Biochemist: An aspartate, one of several acidic residues along a helix, marks the site on our target, the bacterial Rho-binding antiterminator.

The target reads: MNATYQSYRPINCEFHDLLEDLATARRLTRVAYLDDAGTMRRGDGVITDVYARQGEEFLSMDSGETIRLDRLVEVHGQTLASFGNADGCAL

The starting minibinder reads: GPGISEEEYEELVRRARDEMRAYRKARLKGQEEGMSELGRKMNLYRVFRIVLERLSPEDLREFVRAIREVESVESFIRVMERFLEKVLQ

Predicted structure:
Amino acid sequence: MNATYQSYRPINCEFHDLLEDLATARRLTRVAYLDDAGTMRRGDGVITDVYARQGEEFLSMDSGETIRLDRLVEVHGQTLASFGNADGCAL
Amino acid sequence: GPGISEEEYEELVRRARDEMRAYRKARLKGQEEGMSELGRKMNLYRVFRIVLERLSPEDLREFVRAIREVESVESFIRVMERFLEKVLQ
């Protein structure tokens, strides 16, 4: 069986800006994301950091959860898929 | 003296976001060498929000002029440090 690591693809710049704004404001935020098993997780929390590591980007929640940004589904009522891919921003 | 126009404010926000996005790109590529301690340790979005919220109208006009002349992420960070210092006094 071939286990293929899914390469990180940078998320849309406007969506990334939203994450940074929410983290800066320390706003209680509803987050939905796919965990490692592909299961949808939902919860409310504060985004405490947005950062890059070895070509991937992550956010940290006040719960201690760390989420790779491309696994996000919906944040603060905004769906990642509705923003498109990073091609619309000068990365 | 008077503040800045709505158009100037929108331009300021757009220019600053362009530089913060350039910073994101540098971080993704591991090209953070030569960036100041502020640029590496503080979220630039947070600094920008603080500066915008606390600058006097006179200093805000100066900030707009300074941001218009930014030509690199490094110079953007230095401008941010300068104006953050003004609001933290």

Structural biologist: All the structures and outcomes here are computed predictions, untested by experiment.

Biochemist: Does the binder swap Lys25Phe hurt binding?

Structural biologist: No, it is predicted to help, and this becomes the working design. In the binder's first helix, lysine touches target Leu91, whereas phenylalanine nestles against target Pro10, Cys13 and Cys89. That nonpolar patch probably suits a ring better than a charge.

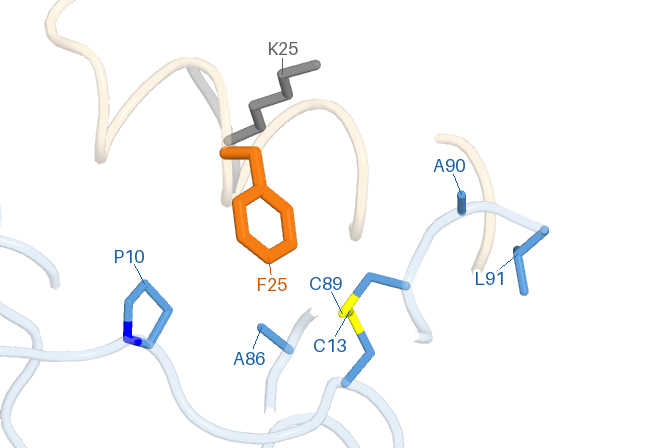
Lys25Phe, old side chain gray and new orange, with target residues including Pro10, Cys13 and Cys89 in blue. Only one of the repeated predictions is pictured each time, with dashes for its possible hydrogen bonds; the text counts only contacts that most of the models share.

Biochemist: Is Val64Ala predicted to bind better?

Structural biologist: No, comparably, so valine stays. Neither side chain, in the binder's fourth helix, keeps contact with the target.

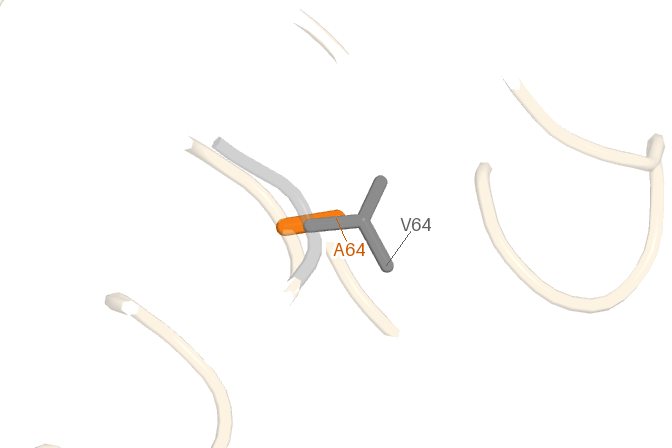
Val64Ala, with no target residue close enough to draw.

Biochemist: Is binding preserved with Arg24Gln?

Structural biologist: No, predicted binding falls sharply, and the binder cannot be placed reliably. Its first-helix Arg24 hydrogen-bonds to the target's Ile11 backbone, rests against His16 and Glu57, and forms a salt bridge with that glutamate. Shorter, neutral glutamine probably cannot do all this.

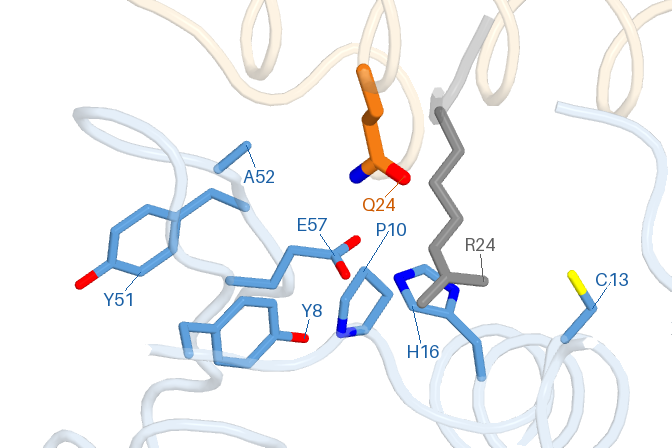
Arg24Gln near target Pro10, His16 and Glu57.

Biochemist: Does Arg17Glu hurt?

Structural biologist: Yes, modelled binding weakens, so arginine stays. From the binder's first helix it leans on target Asp17. Glutamate puts two negative charges close together, and they presumably repel.

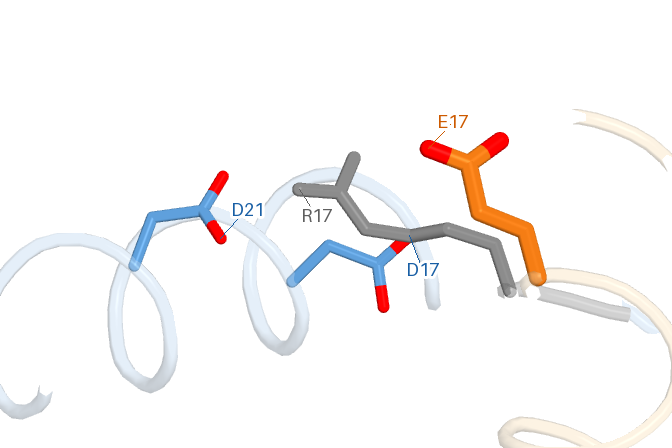
Arg17Glu near target Asp17 and Asp21.

Biochemist: Is Ile4Leu + Asp18Met predicted to bind better?

Structural biologist: No, about the same, and neither swap is kept. Binder loop position 4 has no lasting target contact either way. Met18, in the first helix, reaches target Leu91, while binder Arg46 loses its hydrogen bond to the target's Thr48 backbone.

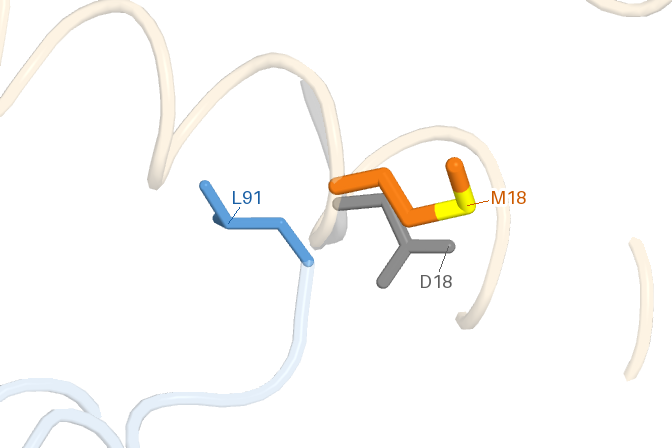
Asp18Met near target Leu91.

Biochemist: Is binding preserved with Arg21Phe + Arg24Lys + Asn43His?

Structural biologist: No, it is predicted to be far weaker, with no dependable bound arrangement. Besides Arg24, the binder gives up Arg21, which pairs with target Asp17, and Asn43, which hydrogen-bonds to target Glu20. This trial cannot divide the blame.

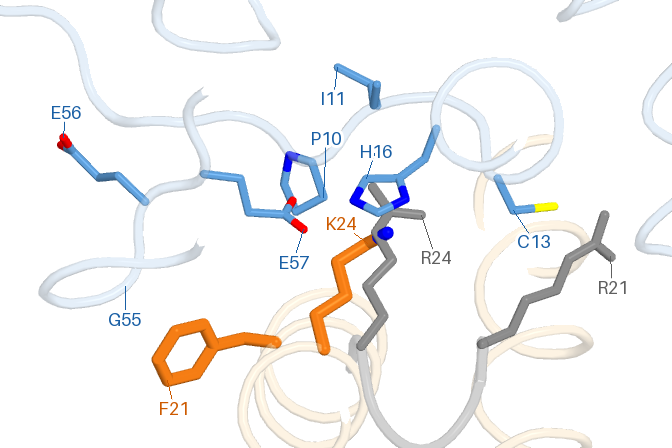
Arg24Lys and Arg21Phe near target Ile11, Cys13, His16 and Glu57.

Biochemist: Does Arg17Pro + Leu28Ala + Asn43Ser hurt?

Structural biologist: Yes, badly in the prediction, and the binder's placement becomes uncertain. Proline may distort its first helix, and alanine would hardly fill Leu28's place against target Pro10 and Gly55 through Glu57. Target Glu20's partner changes too, so no single cause is established.

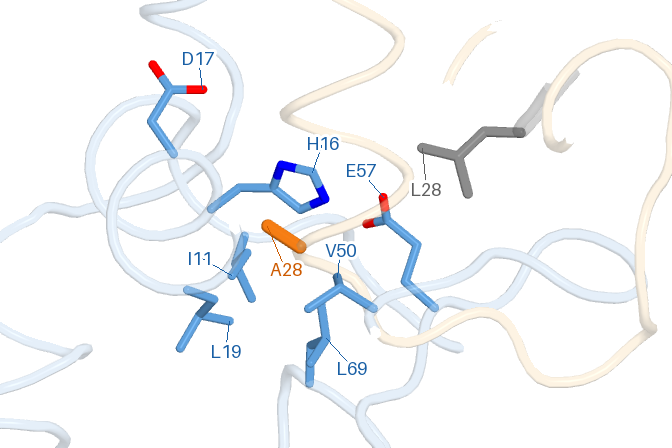
Leu28Ala, overlaid on the working design's pose, with target Ile11, His16 and Glu57.

Biochemist: Is Asp18Ile + Arg24Tyr predicted to bind better?

Structural biologist: No, far worse, without a trustworthy complex. Binder Asp18 has no regular target partner, while tyrosine cannot reproduce Arg24's salt bridge to target Glu57. That makes position 24 the likelier culprit, though both change together.

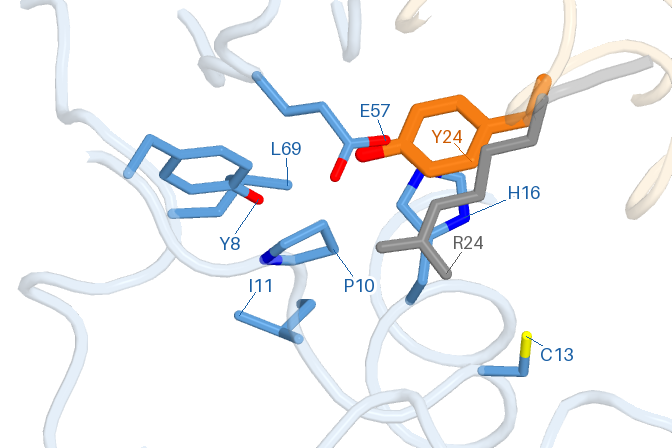
Arg24Tyr, overlaid on the working design's pose, with target Ile11, His16 and Glu57.

Biochemist: Is binding preserved with Arg21Asn?

Structural biologist: No, predicted binding is reduced. Arg21, in the binder's first helix, lies against target Cys13 and pairs with target Asp17. Asparagine only grazes them, apparently lacking the reach and charge.

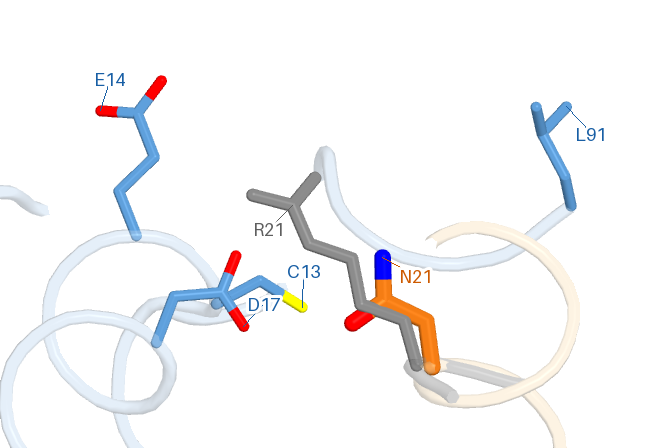
Arg21Asn near target Cys13, Glu14 and Asp17.

Biochemist: Does Asp18Met + Arg46Lys + Leu84Tyr hurt?

Structural biologist: No, computed binding is essentially unchanged, and the working design stands. Arg46, in the binder's third helix, bonds to the target's Thr48 backbone but sits near the target's positive Arg26. Lysine merely brushes target Thr24 and Thr48, perhaps shedding both a bond and a repulsion. Neither other position engages the target.

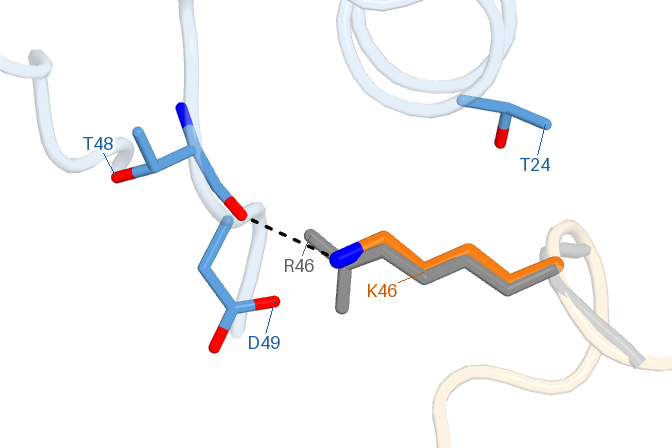
Arg46Lys near target Thr24, Thr48 and Asp49.

Biochemist: Is Lys29Ser + Arg46Tyr predicted to bind better?

Structural biologist: No, much worse, with no convincing placement. Binder Lys29, in the first helix, has no persistent target contact. A rigid ring may fit poorly where Arg46 meets target Thr48, but neither swap is tested alone.

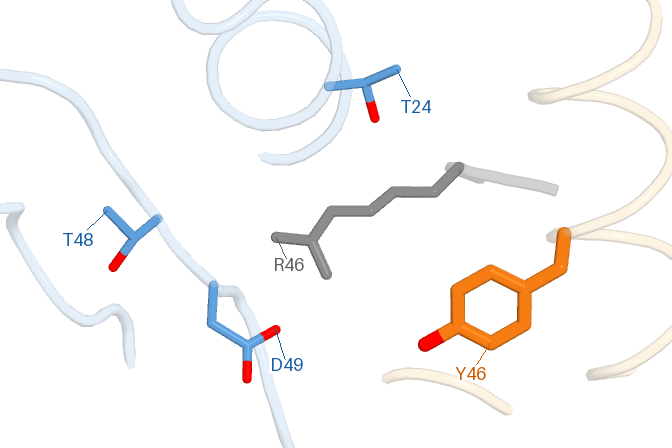
Arg46Tyr, overlaid on the working design's pose, with target Thr24, Thr48 and Asp49.

Biochemist: Is binding preserved with Tyr45Arg?

Structural biologist: Yes, essentially preserved in the prediction, and tyrosine stays. From the binder's third helix it hydrogen-bonds to target Asp17 and lies against Glu20. Arginine keeps that packing and forms salt bridges with target Asp17 and Asp21, but binder Asn43 and Arg46 lose their hydrogen bonds, possibly cancelling the gain.

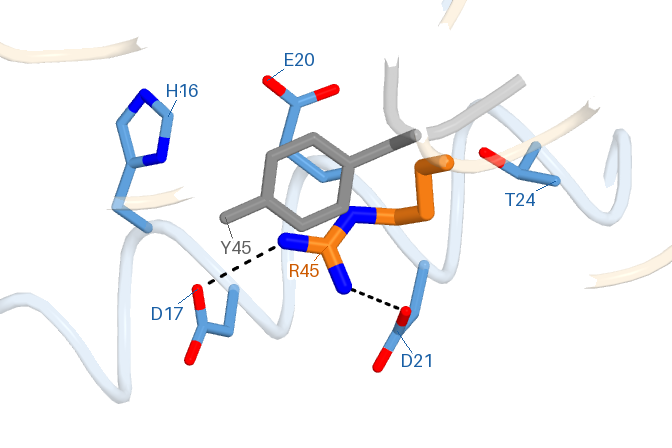
Tyr45Arg near target Asp17, Glu20 and Asp21.

Biochemist: Does Asn43His alone hurt?

Structural biologist: Yes, predicted binding drops steeply. This binder loop residue loses its hydrogen bond to target Glu20, and binder Tyr45 loses its bond to Asp17 and its packing against Glu20. Binder Arg46 switches from target Thr48 to Glu20, and binder Ile50 meets target Thr24. The bulkier ring seems to unsettle the whole neighbourhood.

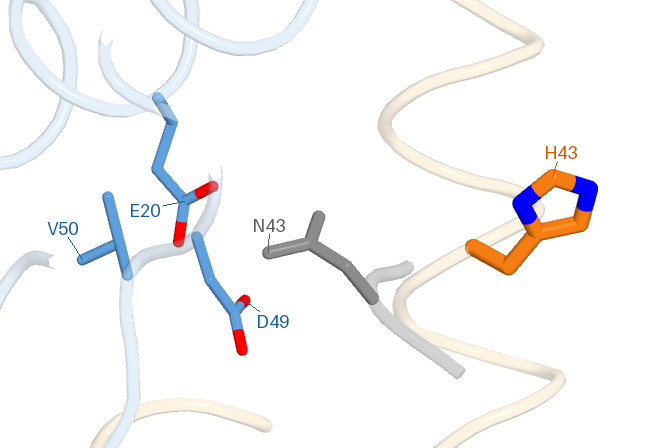
Asn43His near target Glu20, Asp49 and Val50.

Biochemist: Is Arg24Phe + Arg46Asn predicted to bind better?

Structural biologist: No, far worse, and no reliable complex emerges. The binder loses the arginines that bond to the target backbone at Ile11 and Thr48. That fits a need for Arg24, though the second swap may contribute.

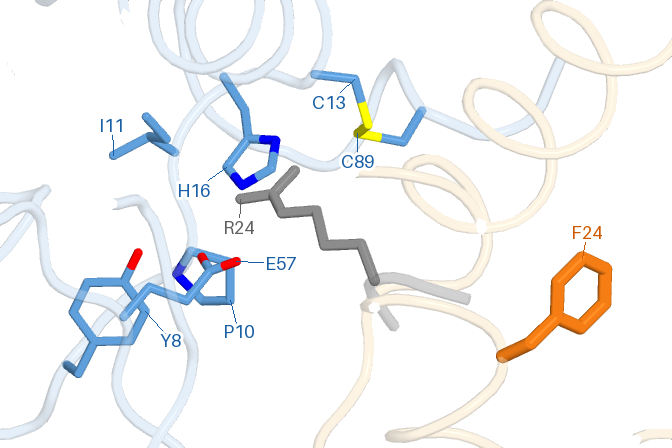
Arg24Phe, overlaid on the working design's pose, with target Ile11, His16 and Glu57.

Biochemist: Is binding preserved with Asn43Ser + Arg46Lys?

Structural biologist: Preserved and improved, by prediction, so both join Phe25 in the working design. Serine keeps the hydrogen bond to target Glu20 that histidine loses. Lysine settles against target Thr24, giving up the bond to Thr48 and the close approach to Arg26. Less repulsion may help, but neither swap is isolated.

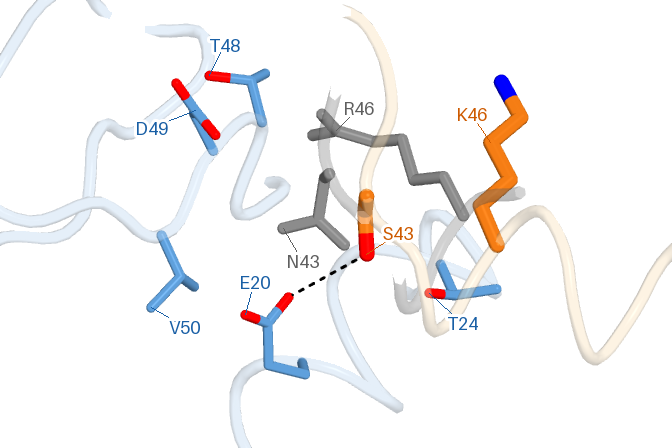
Arg46Lys and Asn43Ser near target Glu20, Thr24 and Thr48.

Biochemist: Does Gly39Ala + Leu84Tyr + Val87Ala hurt?

Structural biologist: No, it helps predicted binding, and all three are carried forward. Position 39 is in the binder's second helix, the others in its fifth. None holds a target contact before or after, so contacts don't explain the gain. Alanine might steady a helix better than glycine, but that is conjecture.

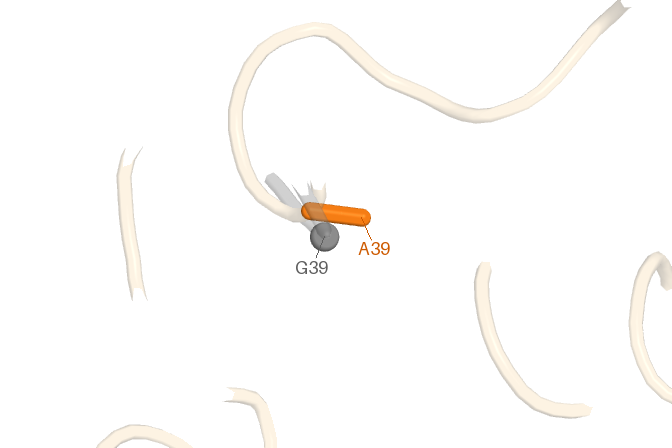
Gly39Ala, with no target residue near enough to show.

Biochemist: Is Arg17Leu + Met35Phe predicted to bind better?

Structural biologist: No, far worse. In the current working design, Arg17 forms salt bridges with target Asp17 and Asp21, whereas leucine only skims target Glu20 and Asp21. Binder loop position 35 has no stable target contact either way. Lost charge pairing is plausible, though unproven with two swaps.

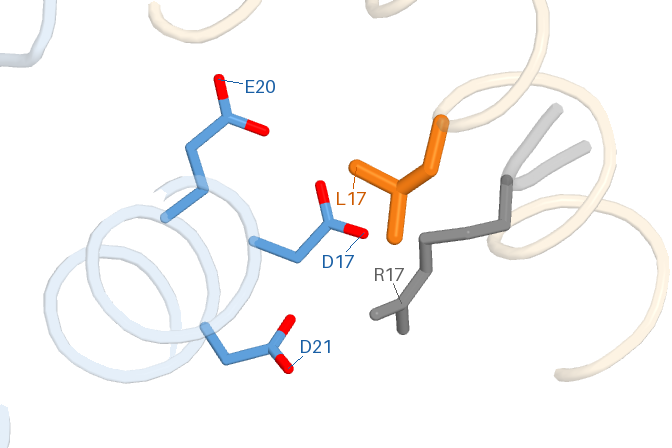
Arg17Leu near target Asp17, Glu20 and Asp21.

Biochemist: Is binding preserved with Tyr45Ser + Lys46Gln + Arg49Val?

Structural biologist: No, modelled binding is greatly reduced. Along the binder's third helix, serine loses tyrosine's hold on target Asp17 and scarcely reaches Glu20. Glutamine retains contact with target Thr24, but valine loses it. The shorter side chains probably cover too little of the target helix, though their shares are unknown.

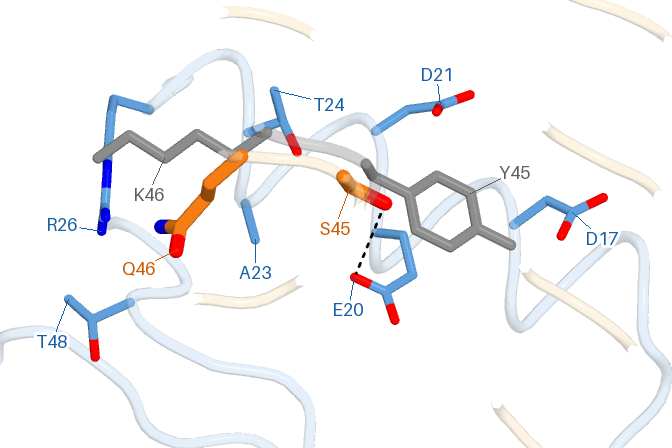
Tyr45Ser and Lys46Gln near target Asp17, Glu20 and Thr24.

Biochemist: Which design is best overall?

Structural biologist: The one carrying Lys25Phe + Gly39Ala + Asn43Ser + Arg46Lys + Leu84Tyr + Val87Ala. It is predicted to bind far better than the start, with a confidently modelled interface.

It reads: GPGISEEEYEELVRRARDEMRAYRFARLKGQEEGMSELARKMSLYKVFRIVLERLSPEDLREFVRAIREVESVESFIRVMERFYEKALQ

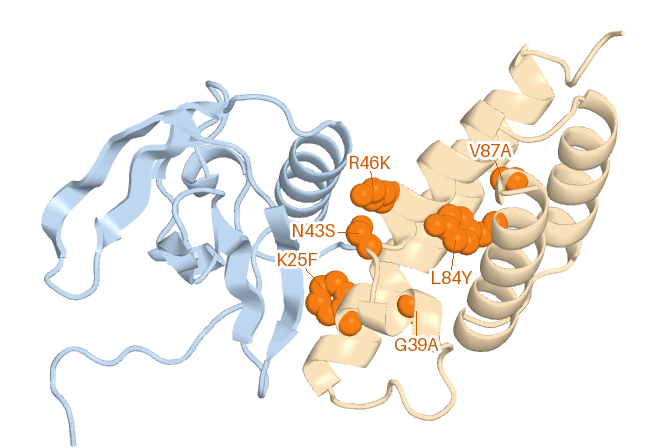
The final complex, target pale blue and binder pale orange, with side chains that differ from the start as orange spheres.

Biochemist: What does this target want from a binder?

Structural biologist: The predictions favor arginines at binder positions 17, 21 and 24, the first two facing the target's acidic helix around Asp17, the third reaching its Glu57 and Ile11 backbone. They favor nonpolar side chains, Phe25 and Leu28, around target Pro10, and a small hydrogen-bonding residue at 43 for target Glu20. Binder position 45 accepts tyrosine or arginine, while long side chains at 46 and 49, lysine and arginine, cover target Thr24.

They argue against replacing binder Arg24, or placing glutamate at 17, asparagine at 21 or histidine at 43. Less certainly, because those swaps come in combinations, they discourage leucine or proline at 17, a ring at 46, and short side chains at 28, 45 and 49.